The target is a histidine kinase/HSP90-like ATPase domain-containing protein from Candidatus Woesebacteria, possibly a single domain of it.

Target sequence: MNDSLTEAKNWAVSLTPLEPNQKHYCKTRDIFQARLEHFKDEMIKSVGENTASLITAVAGEIGNNSFDHNLGNWPDILGIYFSYSLTQKRIILADRGLGILATLKKVKPQLTDHKEALKTAFTETISGRAPENRGNGLKFVRKVITENSLRLSFQTGNALLQLKDQDVSMKIEETEDKMRGCLAVIEY

Starting minibinder sequence: QIPKIKLDAKKFSVKDAEKFLDETLKYAKNHSEKKRNLFEHENMGELRKVLLALGIKEKDREKLYRLFAEVAINGSKKAAKEFIKLFEKALKQ

Predicted starting complex, target first:
């Protein structure tokens, strides 16, 4: 099993709470941020500073969201899986956190559906939530993906959002696999 | 281009933090939400390096990161004041 996407997916859906491949494990936000900066420096050489900044801002927002909502309250394995491939032009982020639905229920207790929660996180301005006091990061992610030549798939629970440039609608599908946390794939 | 404010860990005082946050507030006042998010991401790295070099404990660094994000993205003057209060306290430990 050498593919990072399969590795990340298997870790995210596993019932067994083990640490993921150490090469890609960011136990703390500071480790994640350091590796993201290194990735940005490498990426600048091929796509230029402006594009590298946009892509790393998207990846940074997704990874920071995992820490913002789970710090001090991780269900089992703290931190995130973070890998990238300059040749495949792909970034993978995963966590075993609370997931989008559980997090949003704190400010919208009527939410009961993973698909509705995922749509809400990417489209609505959400206030009153302490980590979200800094802004609506996934809404920003959607804006950057749809305005540029980028693709995002984002799974939480059994809900999968797929976004690409020029998308006017939110296509959210039900998945066969179910996870508590999140799995995101960015392609550029 | 998104400005990156250079910070010097060897002399990052409370006064330097106030200047950094004032520059951040000025940017937030004058730019779109998209640009404010990009600014926050570019300058969070500079802040992280300084706080690590100063030996600020992880618990305090996490709070300071969240407060900086509120300043940068939302233009929160309240968050800026809270940042300075916490930073000053964290420096004395």
């Amino acid at each position: 099993m050498n593919d990072s996407l399969t590795e990340a997916k298997n870790w995210a859906v596993s019932l067994t709470p083990l640490e993921p491949n150490q090469k890609h494990y960011c136990k703390t936000r500071d480790i994640f941020q350091a590796r993201l900066e290194h990735f940005k420096d490498e990426m600048i050489k091929s796509v230029g500073e402006n594009t590298a900044s946009l892509i790393t801002a998207v990846a940074g927002e997704i990874g920071n969201n995992s820490f913002d909502h789970n710090l001090g309250n991780w269900p089992d394995i703290l931190g995130i899986y973070f890998s990238y491939s300059l040749t495949q032009k792909r970034i993978i982020l995963a966590d075993r956190g609370l997931g989008i639905l559980a997090t949003l229920k704190k400010v919208k207790p009527q939410l009961t559906d993973h698909k509705e929660a995922l749509k809400t996180a990417f489209t609505e301005t959400i206030s009153g939530r302490a980590p979200e006091n800094r802004g609506n990061g996934l809404k920003f992610v959607r804006k950057v993906i749809t305005e540029n030549s980028l693709r995002l798939s984002f799974q939480t629970g059994n809900a999968l959002l797929q976004l690409k440039d020029q998308d006017v609608s939110m296509k959210i599908e039900e998945t066969e696999d179910k996870m508590r946390g999140c799995l995101a794939v960015i392609e550029y | 281009q998104i400005p990156k404010i250079k910070l010097d860990a060897k002399k990052f005082s409370v006064k330097d933090a106030e200047k950094f946050l004032d520059e951040t507030l000025k940017y937030a006042k004058n730019h779109s939400e998209k640009k404010r998010n990009l600014f926050e991401h570019e300058n969070m790295g500079e802040l992280r390096k300084v706080l690590l070099a100063l030996g600020i404990k992880e618990k305090d660094r996490e709070k300071l990161y969240r407060l900086f994000a509120e300043v940068a993205i939302n233009g929160s003057k309240k968050a800026a004041k809270e940042f300075i209060k916490l930073f000053e306290k964290a420096l004395k430990q």

Every structure and binding outcome here is computed, and none is measured.

## Step 1: E40Q and E62M

Do the binder replacements E40Q and E62M cost us anything in binding to the target?

Prediction: Yes, modelled binding weakens, so the starting design remains the baseline.

In binder helix 2, E40 forms a salt bridge with target R134, whereas neutral Q40 only grazes it. In helix 3, M62 still rests against target R29 but gives up the salt bridge to it and the contact with L71. These lost charge pairs may outweigh the relief of repulsion from target E61 and D30.

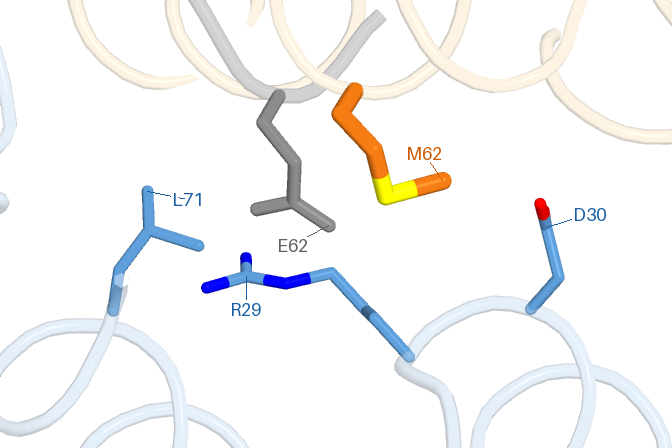
E62M beside target R29, D30 and L71, with the old side chain gray, the new one orange and the target's residues blue. These views use one predicted model apiece and draw its polar contacts as dashes; some don't hold up in repeat predictions, and the text doesn't count them.

## Step 2: H41Y and E62D

Do H41Y and E62D leave binding unchanged?

Prediction: No, computed binding goes down, and we keep the baseline.

Like histidine, Y41 in helix 2 lies against target A57, G60 and E61, and it adds hydrogen bonds, including to N64 and R134. The shorter D62 keeps its salt bridge to target R29 but no longer packs against it. Binder K34 and L38 also lose contact with target E147 and F140, respectively, so local gains may come at a price elsewhere.

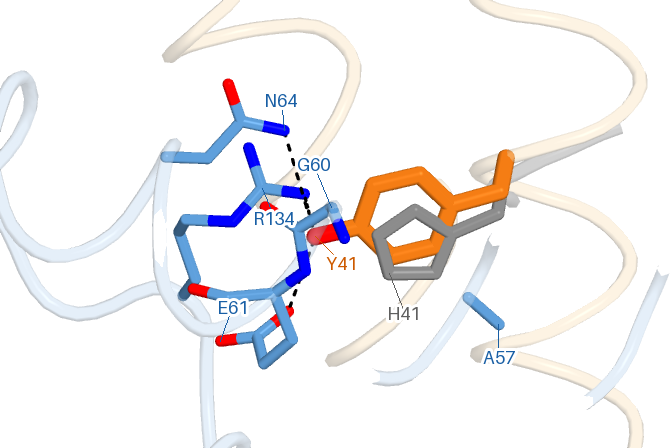
H41Y with target A57, G60, E61, N64 and R134.

## Step 3: E42D and Y65I

Do E42D and Y65I make the association with the target less stable?

Prediction: Yes, the modelled association is far less stable. Neither replacement is kept.

D42 in helix 2 preserves the salt bridge to target K40 but drops the hydrogen bond to S53. In helix 3, Y65 lies against target R29 and D30 and hydrogen-bonds to D30, while I65 makes no lasting contact. Both replacements shorten a side chain, so lost reach is a plausible cause.

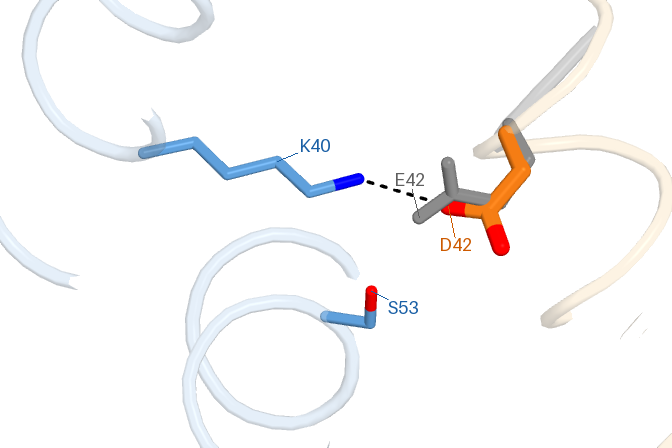
E42D with target K40 and S53.

## Step 4: E62L and E70L

Do E62L and E70L improve complementarity at the interface?

Prediction: No, binding is expected to be much worse, and the baseline stands.

Both helix 3 glutamates become hydrophobic. L62 merely brushes target R29, and L70 touches target N133 without glutamate's hydrogen bond. Leucine offers nothing to these polar groups, which probably explains the loss.

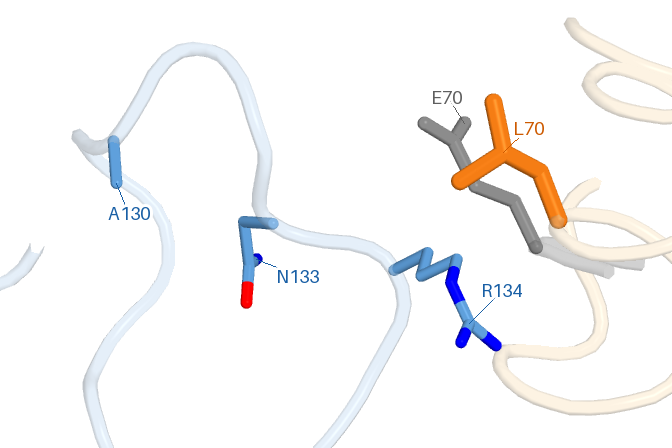
E70L with target A130, N133 and R134.

## Step 5: L38I and E62R

Can you tell me whether L38I and E62R affect how the binder binds?

Prediction: They seem to, as computed binding weakens sharply. Both are discarded.

The variant cannot be placed reliably on the target, so we can reason only from the old contacts. L38 in helix 2 nestles against target L54 and F140, where isoleucine's different branching might fit poorly. R62 would bring a positive charge toward target R29.

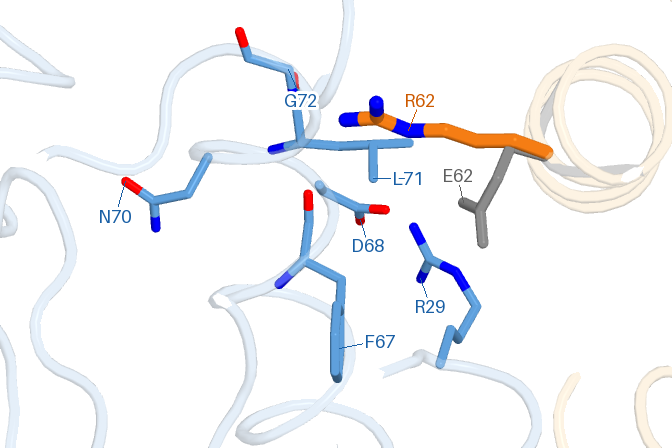
E62R, with the variant laid onto the earlier design's pose, near target R29, F67, D68 and L71.

## Step 6: R48H and E70Q

Would R48H and E70Q be likely to compromise the binder's hold?

Prediction: Unlikely, since the modelled hold tightens greatly. This pair enters the baseline.

H48 in helix 2 keeps arginine's packing against target D30, Q33 and A34, trading a salt bridge with E37 for a hydrogen bond to the D30 backbone. Q70 shifts from target N133 to E132, hydrogen-bonding to its backbone. Removing a negative charge beside that glutamate may help, though we cannot divide the credit between the replacements.

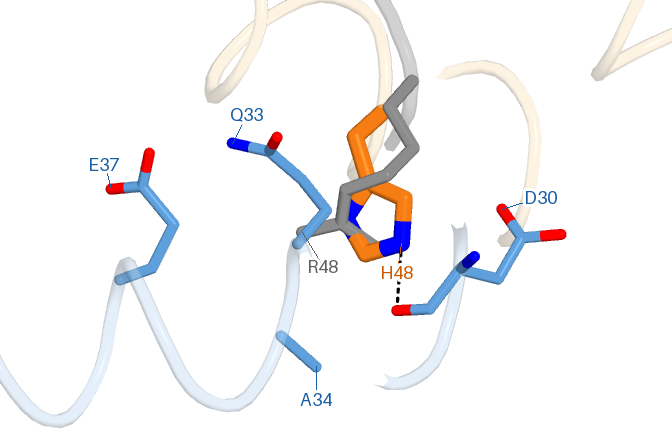
R48H with target D30, Q33, A34 and E37.

## Step 7: N37F and A69R

Do N37F and A69R cost us any binding?

Prediction: No, predicted binding improves, and both join H48 and Q70 in the baseline.

In helix 2, N37 touches only target F140, while the broader F37 also covers E61, N136 and G137. In helix 3, A69 rests on target R134. R69 instead forms salt bridges with target E61 and D68 and packs against N64 and D68. The added coverage and charge pairing apparently outweigh its closeness to positive target R29.

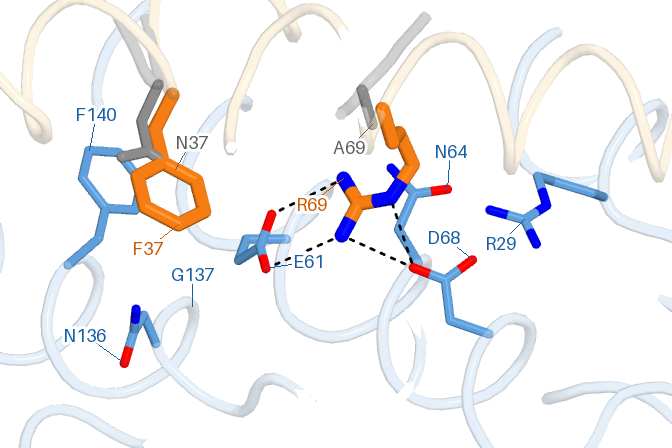
A69R and N37F with target R29, E61, N64, D68, N136, G137 and F140.

## Step 8: E42D and H48L

Is binding unchanged by E42D and H48L?

Prediction: No, modelled binding falls steeply, so the baseline stays.

D42 again holds target K40 and lets go of S53. L48 remains against target D30 and Q33 but loses A34 and cannot hydrogen-bond to the D30 backbone. Binder K34 and L38 lose contacts too, suggesting that the disturbance spreads along helix 2.

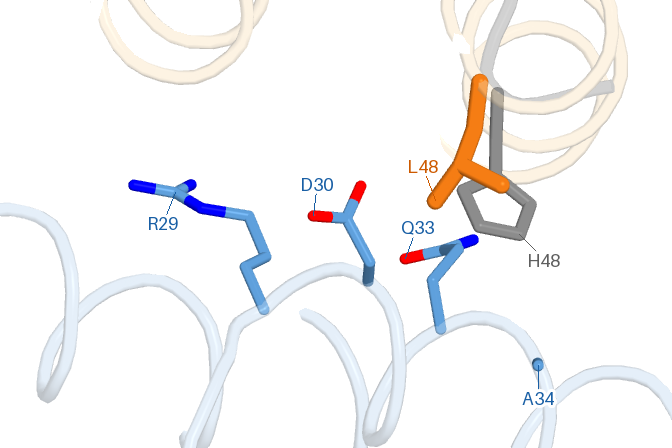
H48L with target R29, D30, Q33 and A34.

## Step 9: E62L and S76Q

Do E62L and S76Q destabilize the complex?

Prediction: Yes, the computed association is less stable, and neither is retained.

L62 packs against target R29, but the salt bridge and the L71 contact disappear. S76, in a binder loop, only skims target P131, and Q76 finds no regular partner. Position 62 is the likelier cause, since it has more to lose.

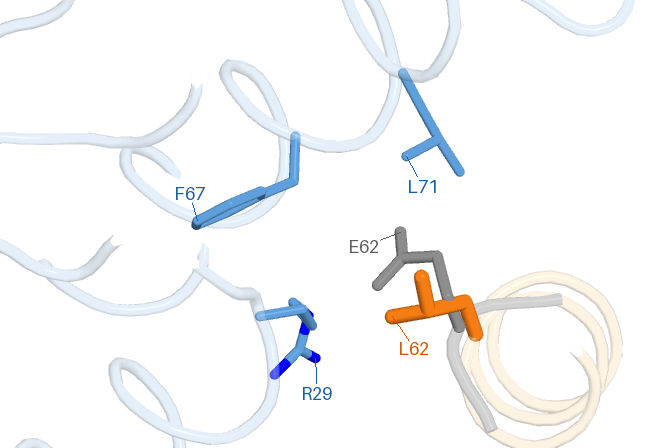
E62L with target R29, F67 and L71.

## Step 10: R69K and V71I

Do R69K and V71I make the two surfaces more complementary?

Prediction: No, expected binding worsens, and we stay with the baseline.

K69 keeps the salt bridges to target E61 and D68 but loses arginine's packing against N64 and D68. Position 71, also in helix 3, has no consistent target contact as either valine or isoleucine. This suggests that arginine's broad, flat tip contributes something beyond charge.

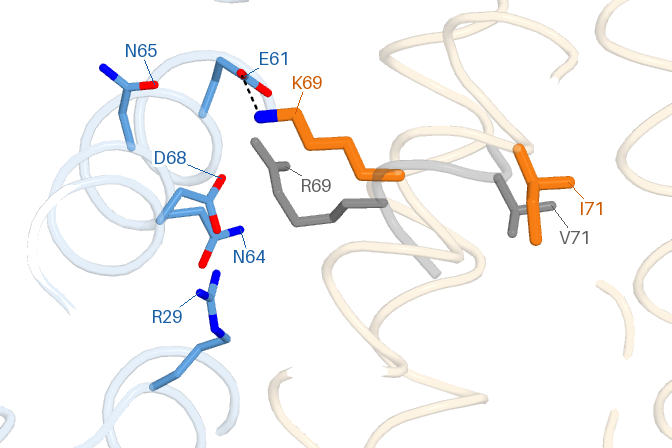
R69K and V71I, with target R29, E61, N64, N65 and D68.

## Step 11: K34P and R69A

Can you tell whether K34P and R69A affect binding?

Prediction: They appear to, with far weaker modelled binding. The baseline is unchanged.

K34 lies along target F140 and K143 and pairs with E147. Neither P34 nor A69 keeps a stable target contact, and the binder adopts a different pose. Proline may distort helix 2, while alanine removes the charge pairs with target E61 and D68.

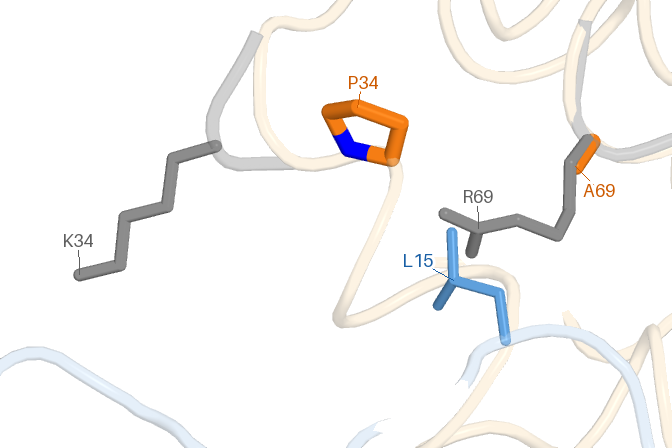
R69A and K34P, with the old binder laid onto the new pose and target L15 drawn.

## Step 12: K34E and L52I

Would K34E and L52I compromise the hold on the target?

Prediction: Probably not, as the computed hold stays about the same. The pair is not carried forward.

E34 still packs against target F140 and K143, but its salt bridge is now to K143, with E147 a like-charged neighbor. With both signs nearby, the site seems to accept either charge. Position 52 in helix 2 hardly reaches target D30 as leucine or isoleucine.

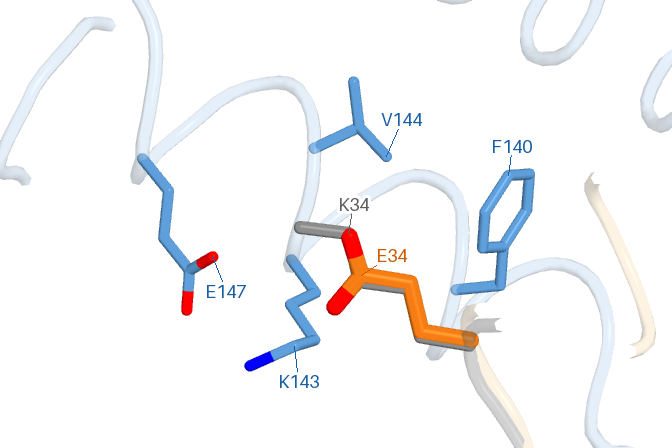
K34E with target F140, K143, V144 and E147.

## Step 13: H41R and I73V

Is there a binding cost to H41R and I73V?

Prediction: Yes, predicted binding drops, so both are set aside.

In this baseline, H41 packs against target L36, T56 and A57, hydrogen-bonding to T56 and the A57 backbone. R41 keeps the packing but swaps those bonds for a hydrogen bond to target Q33 and a salt bridge to E37. V73 in helix 3 loses a faint contact with target E61. As with Y41, binder L38 leaves target F140, hinting that a larger residue at 41 unsettles the helix.

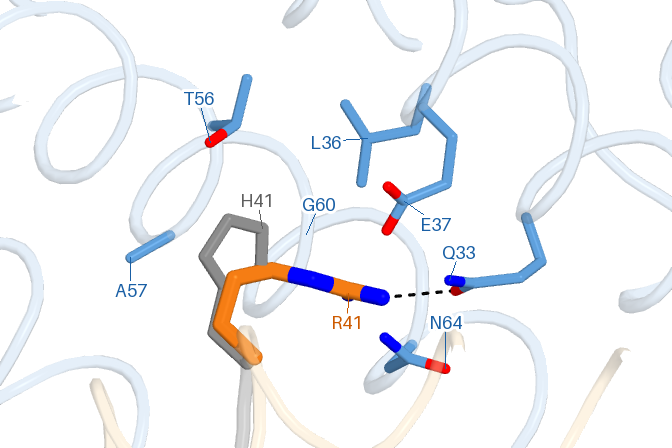
H41R with target Q33, L36, E37, T56 and A57.

## Step 14: E58M and R69E

Do E58M and R69E leave binding as it is?

Prediction: No, modelled binding goes down a long way. We keep the baseline.

M58 in helix 3 still touches target T28 and removes a like charge near D30. E69 gains a salt bridge with target R134, but loses those with E61 and D68 and now sits near D68 with the same charge. The reversal at 69 is the more plausible cause.

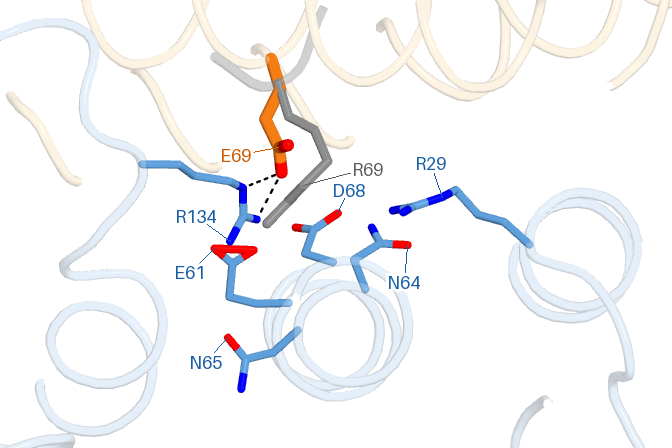
R69E with target R29, E61, N64, D68 and R134.

## Step 15: E33K and R69K

Do E33K and R69K make the association less stable?

Prediction: Yes, it is computed to be far less stable, and neither is adopted.

In helix 2, E33 hydrogen-bonds to target N136, whereas K33 rests on F140, which binder L38 no longer touches. K69 again keeps its salt bridges without arginine's packing. The loss exceeds that in step 10, suggesting that K33 adds a penalty of its own.

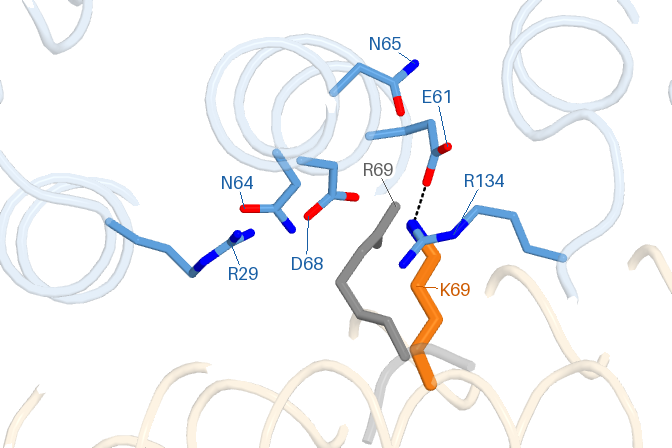
R69K with target R29, E61, N64, D68 and R134.

## What this target wants

The best design is the step 7 baseline, carrying N37F, R48H, A69R and E70Q. It has a confidently modelled interface and far better predicted binding than the start.

Final sequence: QIPKIKLDAKKFSVKDAEKFLDETLKYAKNHSEKKRFLFEHENMGELHKVLLALGIKEKDREKLYRLFRQVAINGSKKAAKEFIKLFEKALKQ

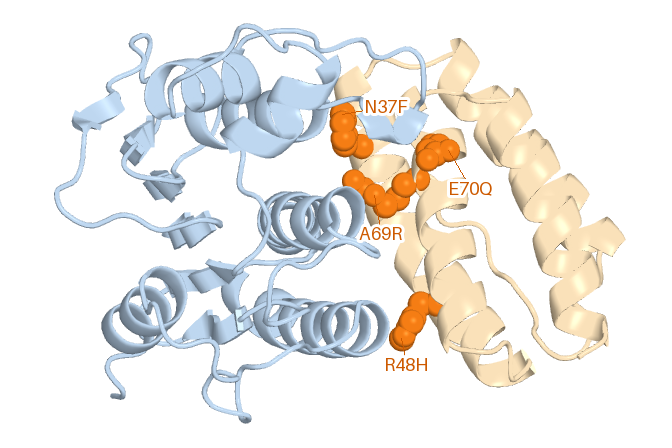
The whole final complex, with the target pale blue, the binder pale orange and the side chains that differ from the start as orange spheres.

Because replacements come in pairs, preferences at single positions are inferences. In binder helix 2, the predictions favor hydrophobic F37 and L38 around target F140, histidines that both pack and hydrogen-bond at 41 and 48, and glutamate at 42, long enough to reach both target K40 and S53. E33 supplies a hydrogen bond to target N136, while position 34 appears to accept a long side chain of either charge.

In helix 3, they favor E62 and Y65 against target R29, with Y65 and R61 also engaging D30. They favor arginine at 69 for the acidic target residues E61 and D68, and neutral, polar glutamine at 70 beside target P131 and E132.

The predictions discourage proline at 34, larger residues at 41, shorter ones at 42 or 65, leucine at 48 or 70, and replacing E62 or R69, even with a residue of the same charge.